Q: The target is a MarR family winged helix-turn-helix transcriptional regulator from Paenibacillus physcomitrellae: MCLEQGSQLHELVQGFRELKRTFHQVVSKQAEKMGITGIQFYVLAALREQPEMSMSDLAERVHLGNSTLSGVIDRMEKAGYVERKRSELDRRTVTLHLTDKGREIERQTNLLYQKAMGRISEIPQEEITQLIRTFRSIINLFETEKEGE

The starting design is a 66-residue minibinder: SLFYLLLKAYYEDNPEEVAEELGEDAEYFRKEFKKEEGSSIERLISDFSFFLAFLIFIIAYKEENQ

The two are predicted to dock like this:
């Protein structure tokens, strides 16, 4: 699909892409201050939300292939953030656990993200209201189109 | 936990950034994403889905911190 440059549709599409890129830059920059990558924080956060996942469960949770996630975990284990253990209930299963160091790095990095996201309070409420009004206008078009006539 | 949902939405739909963070050891990963790389419309839907997740995050954040 070829979009016409300078159109409002083109501006919207580029805006979505730029928003993703800007978010990526924020995520990466804050994680770097703690000596980790954004993906490493994402894995730490996933394990904080649900501890003691198998490699396969975590891979599905974070949407990575098992071999790819295994490489990420190897580096994180070397750094002391996570550890592999055989499950006490099923010794055929290896589960992943945050270390004390991993929990602390996740907490500190999360605080940096909270501080960075605090700038969202600077967005004027009127701009949020305008977005909602646009959705309402669309709804009104369809709600009245065939009913009153 | 709301920020985690935004982070999840980002990483699930941004294979190129994931590949960059994994570096040169991610050749298998890059091949897998190339096979799943869809049409320009599928990419637009992904970008729009992230925008929606972020918009929800903004609104919820402002309500909690007002």
């Amino acid at each position: 699909m070829c979009l016409e440059q300078g159109s409002q549709l083109h501006e919207l599409v580029q805006g979505f892409r730029e928003l993703k890129r800007t978010f990526h830059q924020v995520v990466s920059k804050q994680a770097e201050k703690m000596g980790i990558t954004g993906i490493q924080f994402y894995v730490l956060a996933a394990l904080r939300e649900q501890p003691e996942m198998s490699m396969s469960d975590l891979a599905e949770r974070v949407h990575l292939g098992n071999s790819t996630l295994s490489g990420v975990i190897d580096r994180m284990e070397k750094a002391g953030y996570v550890e592999r253990k055989r499950s006490e209930l099923d010794r055929r299963t290896v589960t992943l656990h945050l270390t004390d160091k991993g929990r602390e790095i996740e907490r500190q990095t999360n605080l940096l993200y909270q501080k960075a996201m605090g700038r969202i309070s600077e967005i004027p409420q009127e701009e949020i209201t305008q977005l909602i009004r646009t959705f309402r206008s669309i709804i009104n078009l369809f709600e009245t189109e065939k009913e009153g006539e | 936990s709301l920020f985690y949902l935004l982070l999840k939405a980002y990483y699930e739909d941004n294979p190129e950034e994931v590949a960059e963070e994994l570096g040169e050891d991610a050749e298998y990963f890059r091949k897998e994403f190339k096979k799943e790389e869809g049409s320009s419309i599928e990419r637009l839907i992904s970008d729009f889905s992230f925008f929606l997740a972020f918009l929800i995050f903004i609104i919820a954040y402002k309500e909690e911190n007002q």

Where do they meet?

A: Binder helices 1 and 4 cover a largely hydrophobic surface including target Phe16, Phe23, Tyr42 and Ile120, with Lys20 and His24 alongside. Helices 2 and 3 reach target Ile39 and Thr68. All structures and binding outcomes here are computed predictions, not measurements.

Q: Could I41N, S46T and K62N together boost binding?

A: No, they likely reduce it sharply. In the parent, these helix 4 residues touch target Met1, hydrogen-bond to Lys20 and bond to the Ile123 backbone, respectively. The mutant has no reliable pose, and no single change can be blamed.

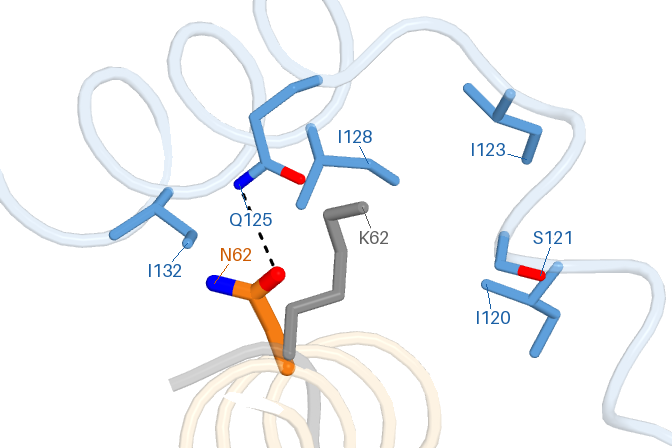
K62N near target Ile123, Gln125 and Ile128, with the old side chain gray, the new one orange and target residues blue. In every panel, a dashed line is a polar contact in that particular model; a bond that most other predictions lack is treated as absent in the text.

Q: Is binding enhanced by the L7V, K8E, I58V mutant?

A: No, it is predicted to be greatly diminished. On helix 1, binder Leu7 nestles among target Phe23, Val27, Phe41 and Tyr42, while binder Lys8 hydrogen-bonds to the target's Arg61 backbone. Shortening one and reversing the other's charge may undo that fit, though the mutant's placement is uncertain.

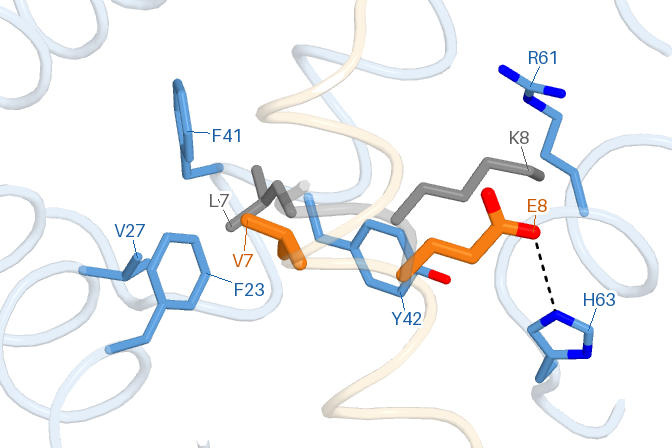
L7V and K8E near target Phe23, Tyr42 and Arg61.

Q: If the binder carried I58V alone, would binding get stronger?

A: No, predicted binding stays about the same. Valine keeps this helix 4 position against target Ile120 and Ile123, which points to the helix 1 changes for the previous loss. The parent keeps isoleucine.

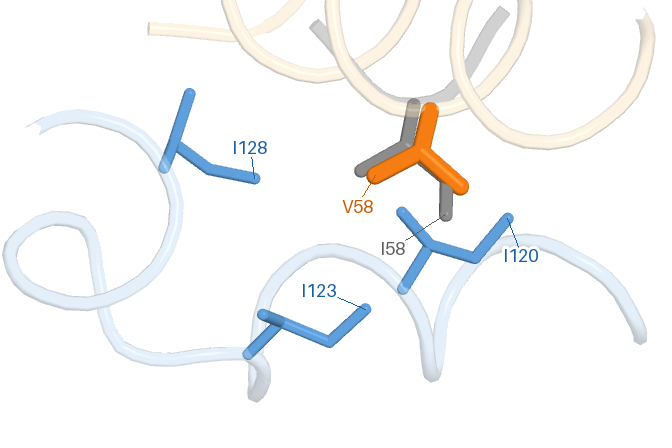
I58V near target Ile120, Ile123 and Ile128.

Q: How would R43F change the interaction?

A: It would likely weaken it. Binder Arg43, on helix 4, has no consistent target contact, and the mutant cannot be placed reliably, so contacts don't explain this.

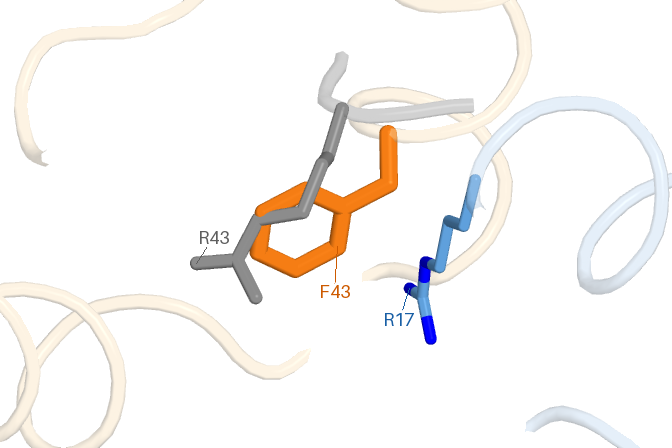
R43F near target Arg17.

Q: Could Y4F with E21V boost binding?

A: No, binding likely falls steeply. Binder Tyr4 lies against target Tyr42, Ala45, Ala46 and Glu49, and binder Glu21 hydrogen-bonds to the target's Ile39 backbone. Phenylalanine keeps the ring, but valine's side chain cannot make that bond, a possible cause that no dependable pose confirms.

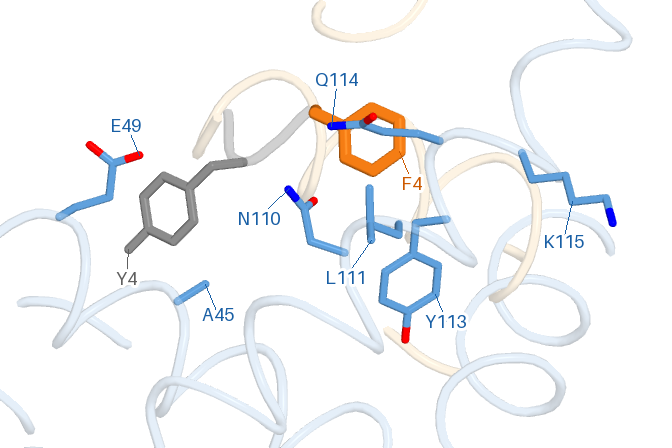
Y4F, laid onto the parent's pose, near target Ala45, Glu49 and Tyr113.

Q: Is binding enhanced by Y10F?

A: Yes, it is predicted to be enhanced, and this mutant becomes the parent. Binder Tyr10, on helix 1, touches target Lys20, Phe23 and His24 and hydrogen-bonds to that histidine. Phenylalanine keeps only the packing against Phe23 and His24, suggesting that the ring matters and the hydroxyl is dispensable.

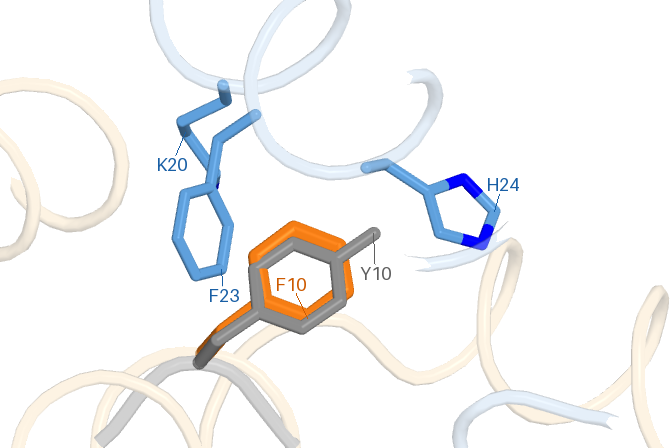
Y10F near target Lys20, Phe23 and His24.

Q: If the binder carried F50A, would binding get stronger?

A: No, it is expected to weaken greatly. Binder Phe50, on helix 4, rests on target Lys20 and Phe23. Removing its ring probably leaves a hollow, and no convincing complex emerges.

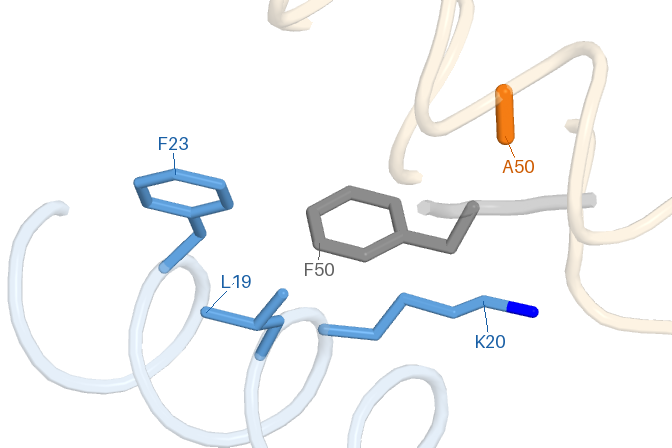
F50A near target Leu19, Lys20 and Phe23.

Q: How would F10L with V18A change the interaction?

A: It would likely weaken it. Binder Leu10 still meets target Phe23 and His24, while position 18 on helix 2 still grazes target Ile39 but no longer Leu64. Elsewhere, hydrogen bonds to target Arg61, Ile39 and Lys20 disappear, perhaps outweighing new contacts with Lys20 and His24.

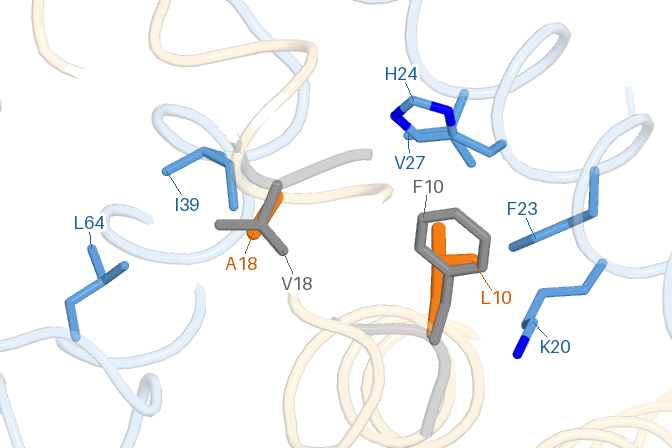
F10L and V18A near target Phe23, His24 and Ile39.

Q: Could E17A, E21D and F54I boost binding?

A: Yes, they likely do, and all three carry forward. On helix 2, binder Ala17 still touches target His24. The shorter binder Asp21 loses target Gly38 but keeps hydrogen bonds to His24 and the Ile39 backbone. On helix 4, isoleucine only brushes target Leu19, where phenylalanine sits snugly. Binder Glu20, Phe57 and Tyr61 gain contacts with target His24, Ile120 and Ser121, respectively, so the binder may seat better, though no change can be credited alone.

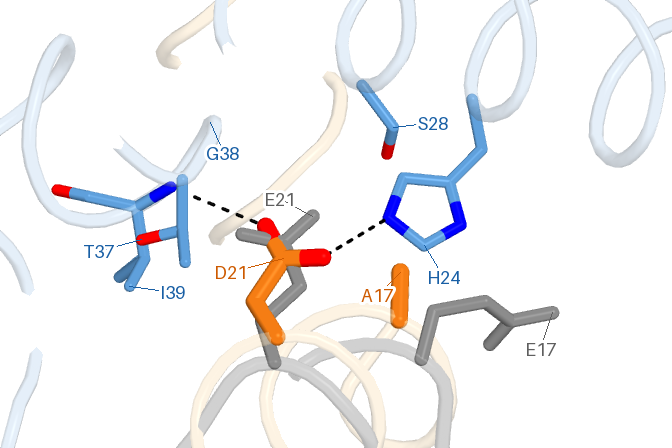
E21D and E17A near target His24, Gly38 and Ile39.

Q: Is binding enhanced by the Y11R, F48I, L55M mutant?

A: No, it is predicted to be much diminished, with no trustworthy pose. Binder Tyr11 fits against target Gly38, Ile39 and Tyr42 and bonds to the Ile39 backbone. Binder Phe48 and Leu55 cover target Phe16 and Leu131. Losing two rings and adding a charge may spoil this packing.

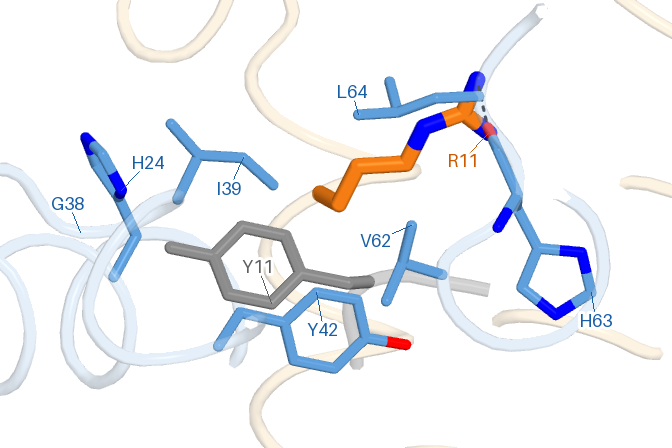
Y11R near target Gly38, Ile39 and Tyr42.

Q: If the binder carried K34G, would binding get stronger?

A: No, it would likely stay about the same. Neither residue at this loop position makes lasting contact with the target, and the parent keeps lysine.

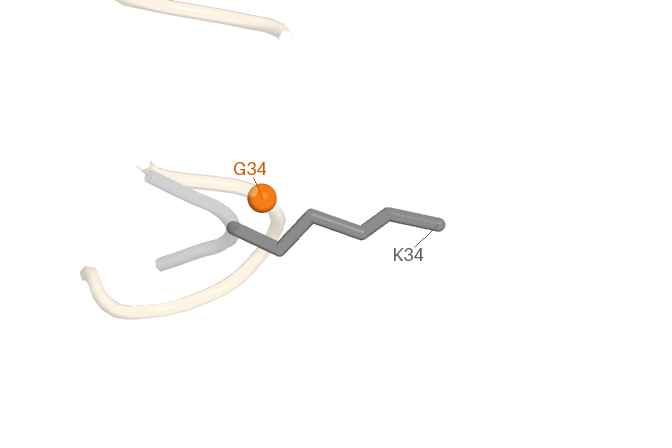
K34G, with no target residue close enough to draw.

Q: How would D21I change the interaction?

A: It would likely weaken it severely. Binder Asp21 hydrogen-bonds to target His24 and the Ile39 backbone, which isoleucine's side chain cannot do. The mutant's pose is unresolved, but those polar groups plausibly lose their partner.

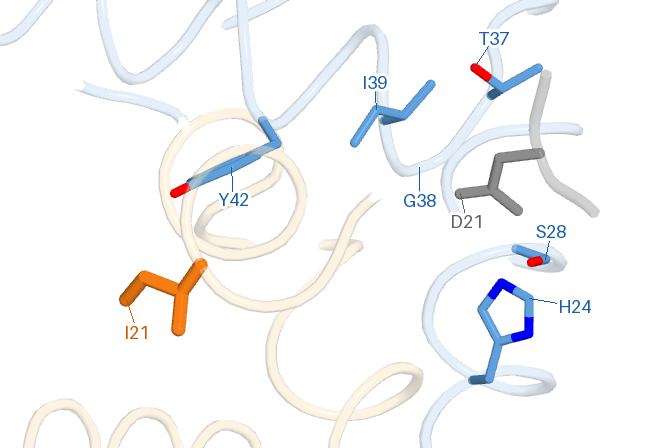
D21I, laid onto the parent's pose, near target His24 and Ile39.

Q: Could D13T with I54F boost binding?

A: Yes, the pair likely boosts it and joins the parent. On helix 1, binder Asp13 only skims target Lys20, whereas Thr13 makes a backbone hydrogen bond to it. The restored binder Phe54 presses against target Leu19 and Phe23, which isoleucine merely brushes. Either change could supply the gain.

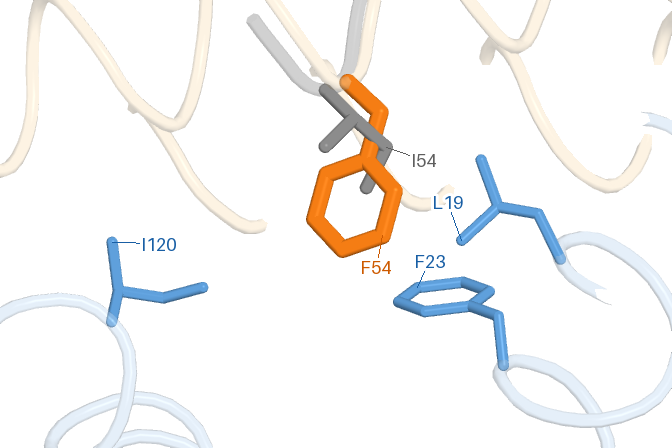
I54F near target Leu19, Phe23 and Ile120.

Q: Is binding enhanced by F10A with F50L?

A: No, predicted binding drops sharply. Both binder rings lie against target Lys20 and Phe23, from different helices. Shrinking them probably strips that shared patch of cover, though the new contacts cannot be established.

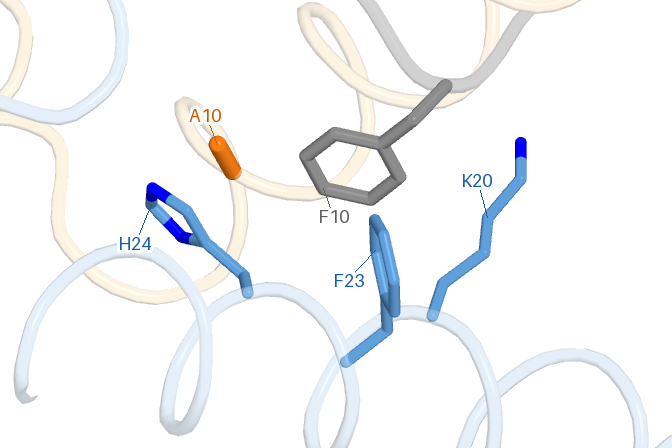
F10A, laid onto the parent's pose, near target Lys20, Phe23 and His24.

Q: If the binder carried Y11T, L44V and I58M, would binding get stronger?

A: No, it is expected to weaken greatly. Binder Thr11 keeps target Tyr42 but loses Gly38 and Ile39, including the backbone bond, and binder Asp21 loses its bond there too. Binder Val44 keeps target Val13 but loses Met1 and Phe16. Binder Met58 adds target Ile128, apparently too little to compensate.

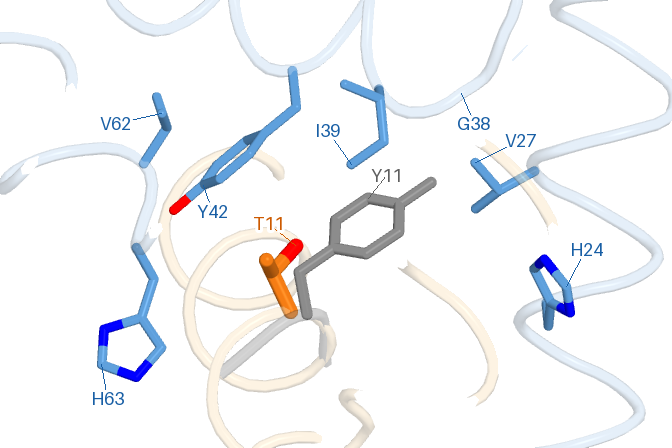
Y11T near target Gly38, Ile39 and Tyr42.

Q: How would E12P with V18I change the interaction?

A: It would likely weaken it. The two positions still touch target His63 and Ile39, but binder Thr13 loses its bond to target Lys20, and binder Asp25 its salt bridge to target Arg75. Proline may distort helix 1, or the larger isoleucine may shift the fit.

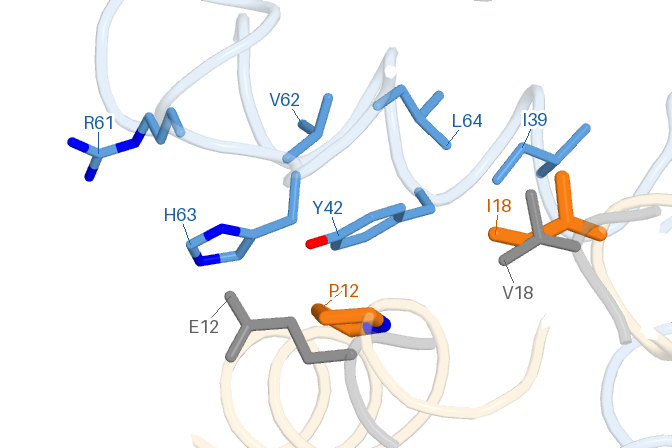
E12P and V18I near target Ile39 and His63.

Q: Which design comes out best?

A: The parent carrying Y10F, D13T, E17A and E21D, which has a confidently modelled interface and is predicted to bind far better than the start: SLFYLLLKAFYETNPEAVAEDLGEDAEYFRKEFKKEEGSSIERLISDFSFFLAFLIFIIAYKEENQ

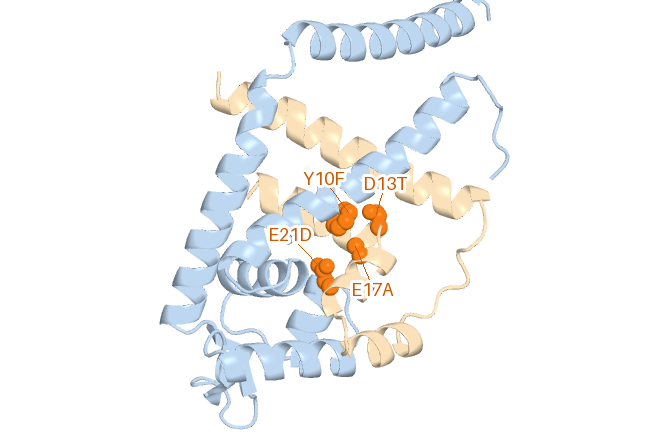
The final complex, with the target pale blue, the binder pale orange and side chains that differ from the start as orange spheres.

Q: What does this target want from a binder?

A: The predictions favor large hydrophobic side chains around target Phe23: phenylalanine at binder positions 10 and 50 and, judging from combined changes, Leu7 and Phe54. They also favor a hydrogen-bond acceptor such as aspartate at binder position 21, facing target His24 and the Ile39 backbone, and probably tyrosine at position 11 against the same backbone. Binder position 58 tolerates valine, and position 34 glycine. They disfavor shrinking the rings at 10 and 50, making 21 hydrophobic, placing phenylalanine at 43 and, less certainly, putting proline in helix 1.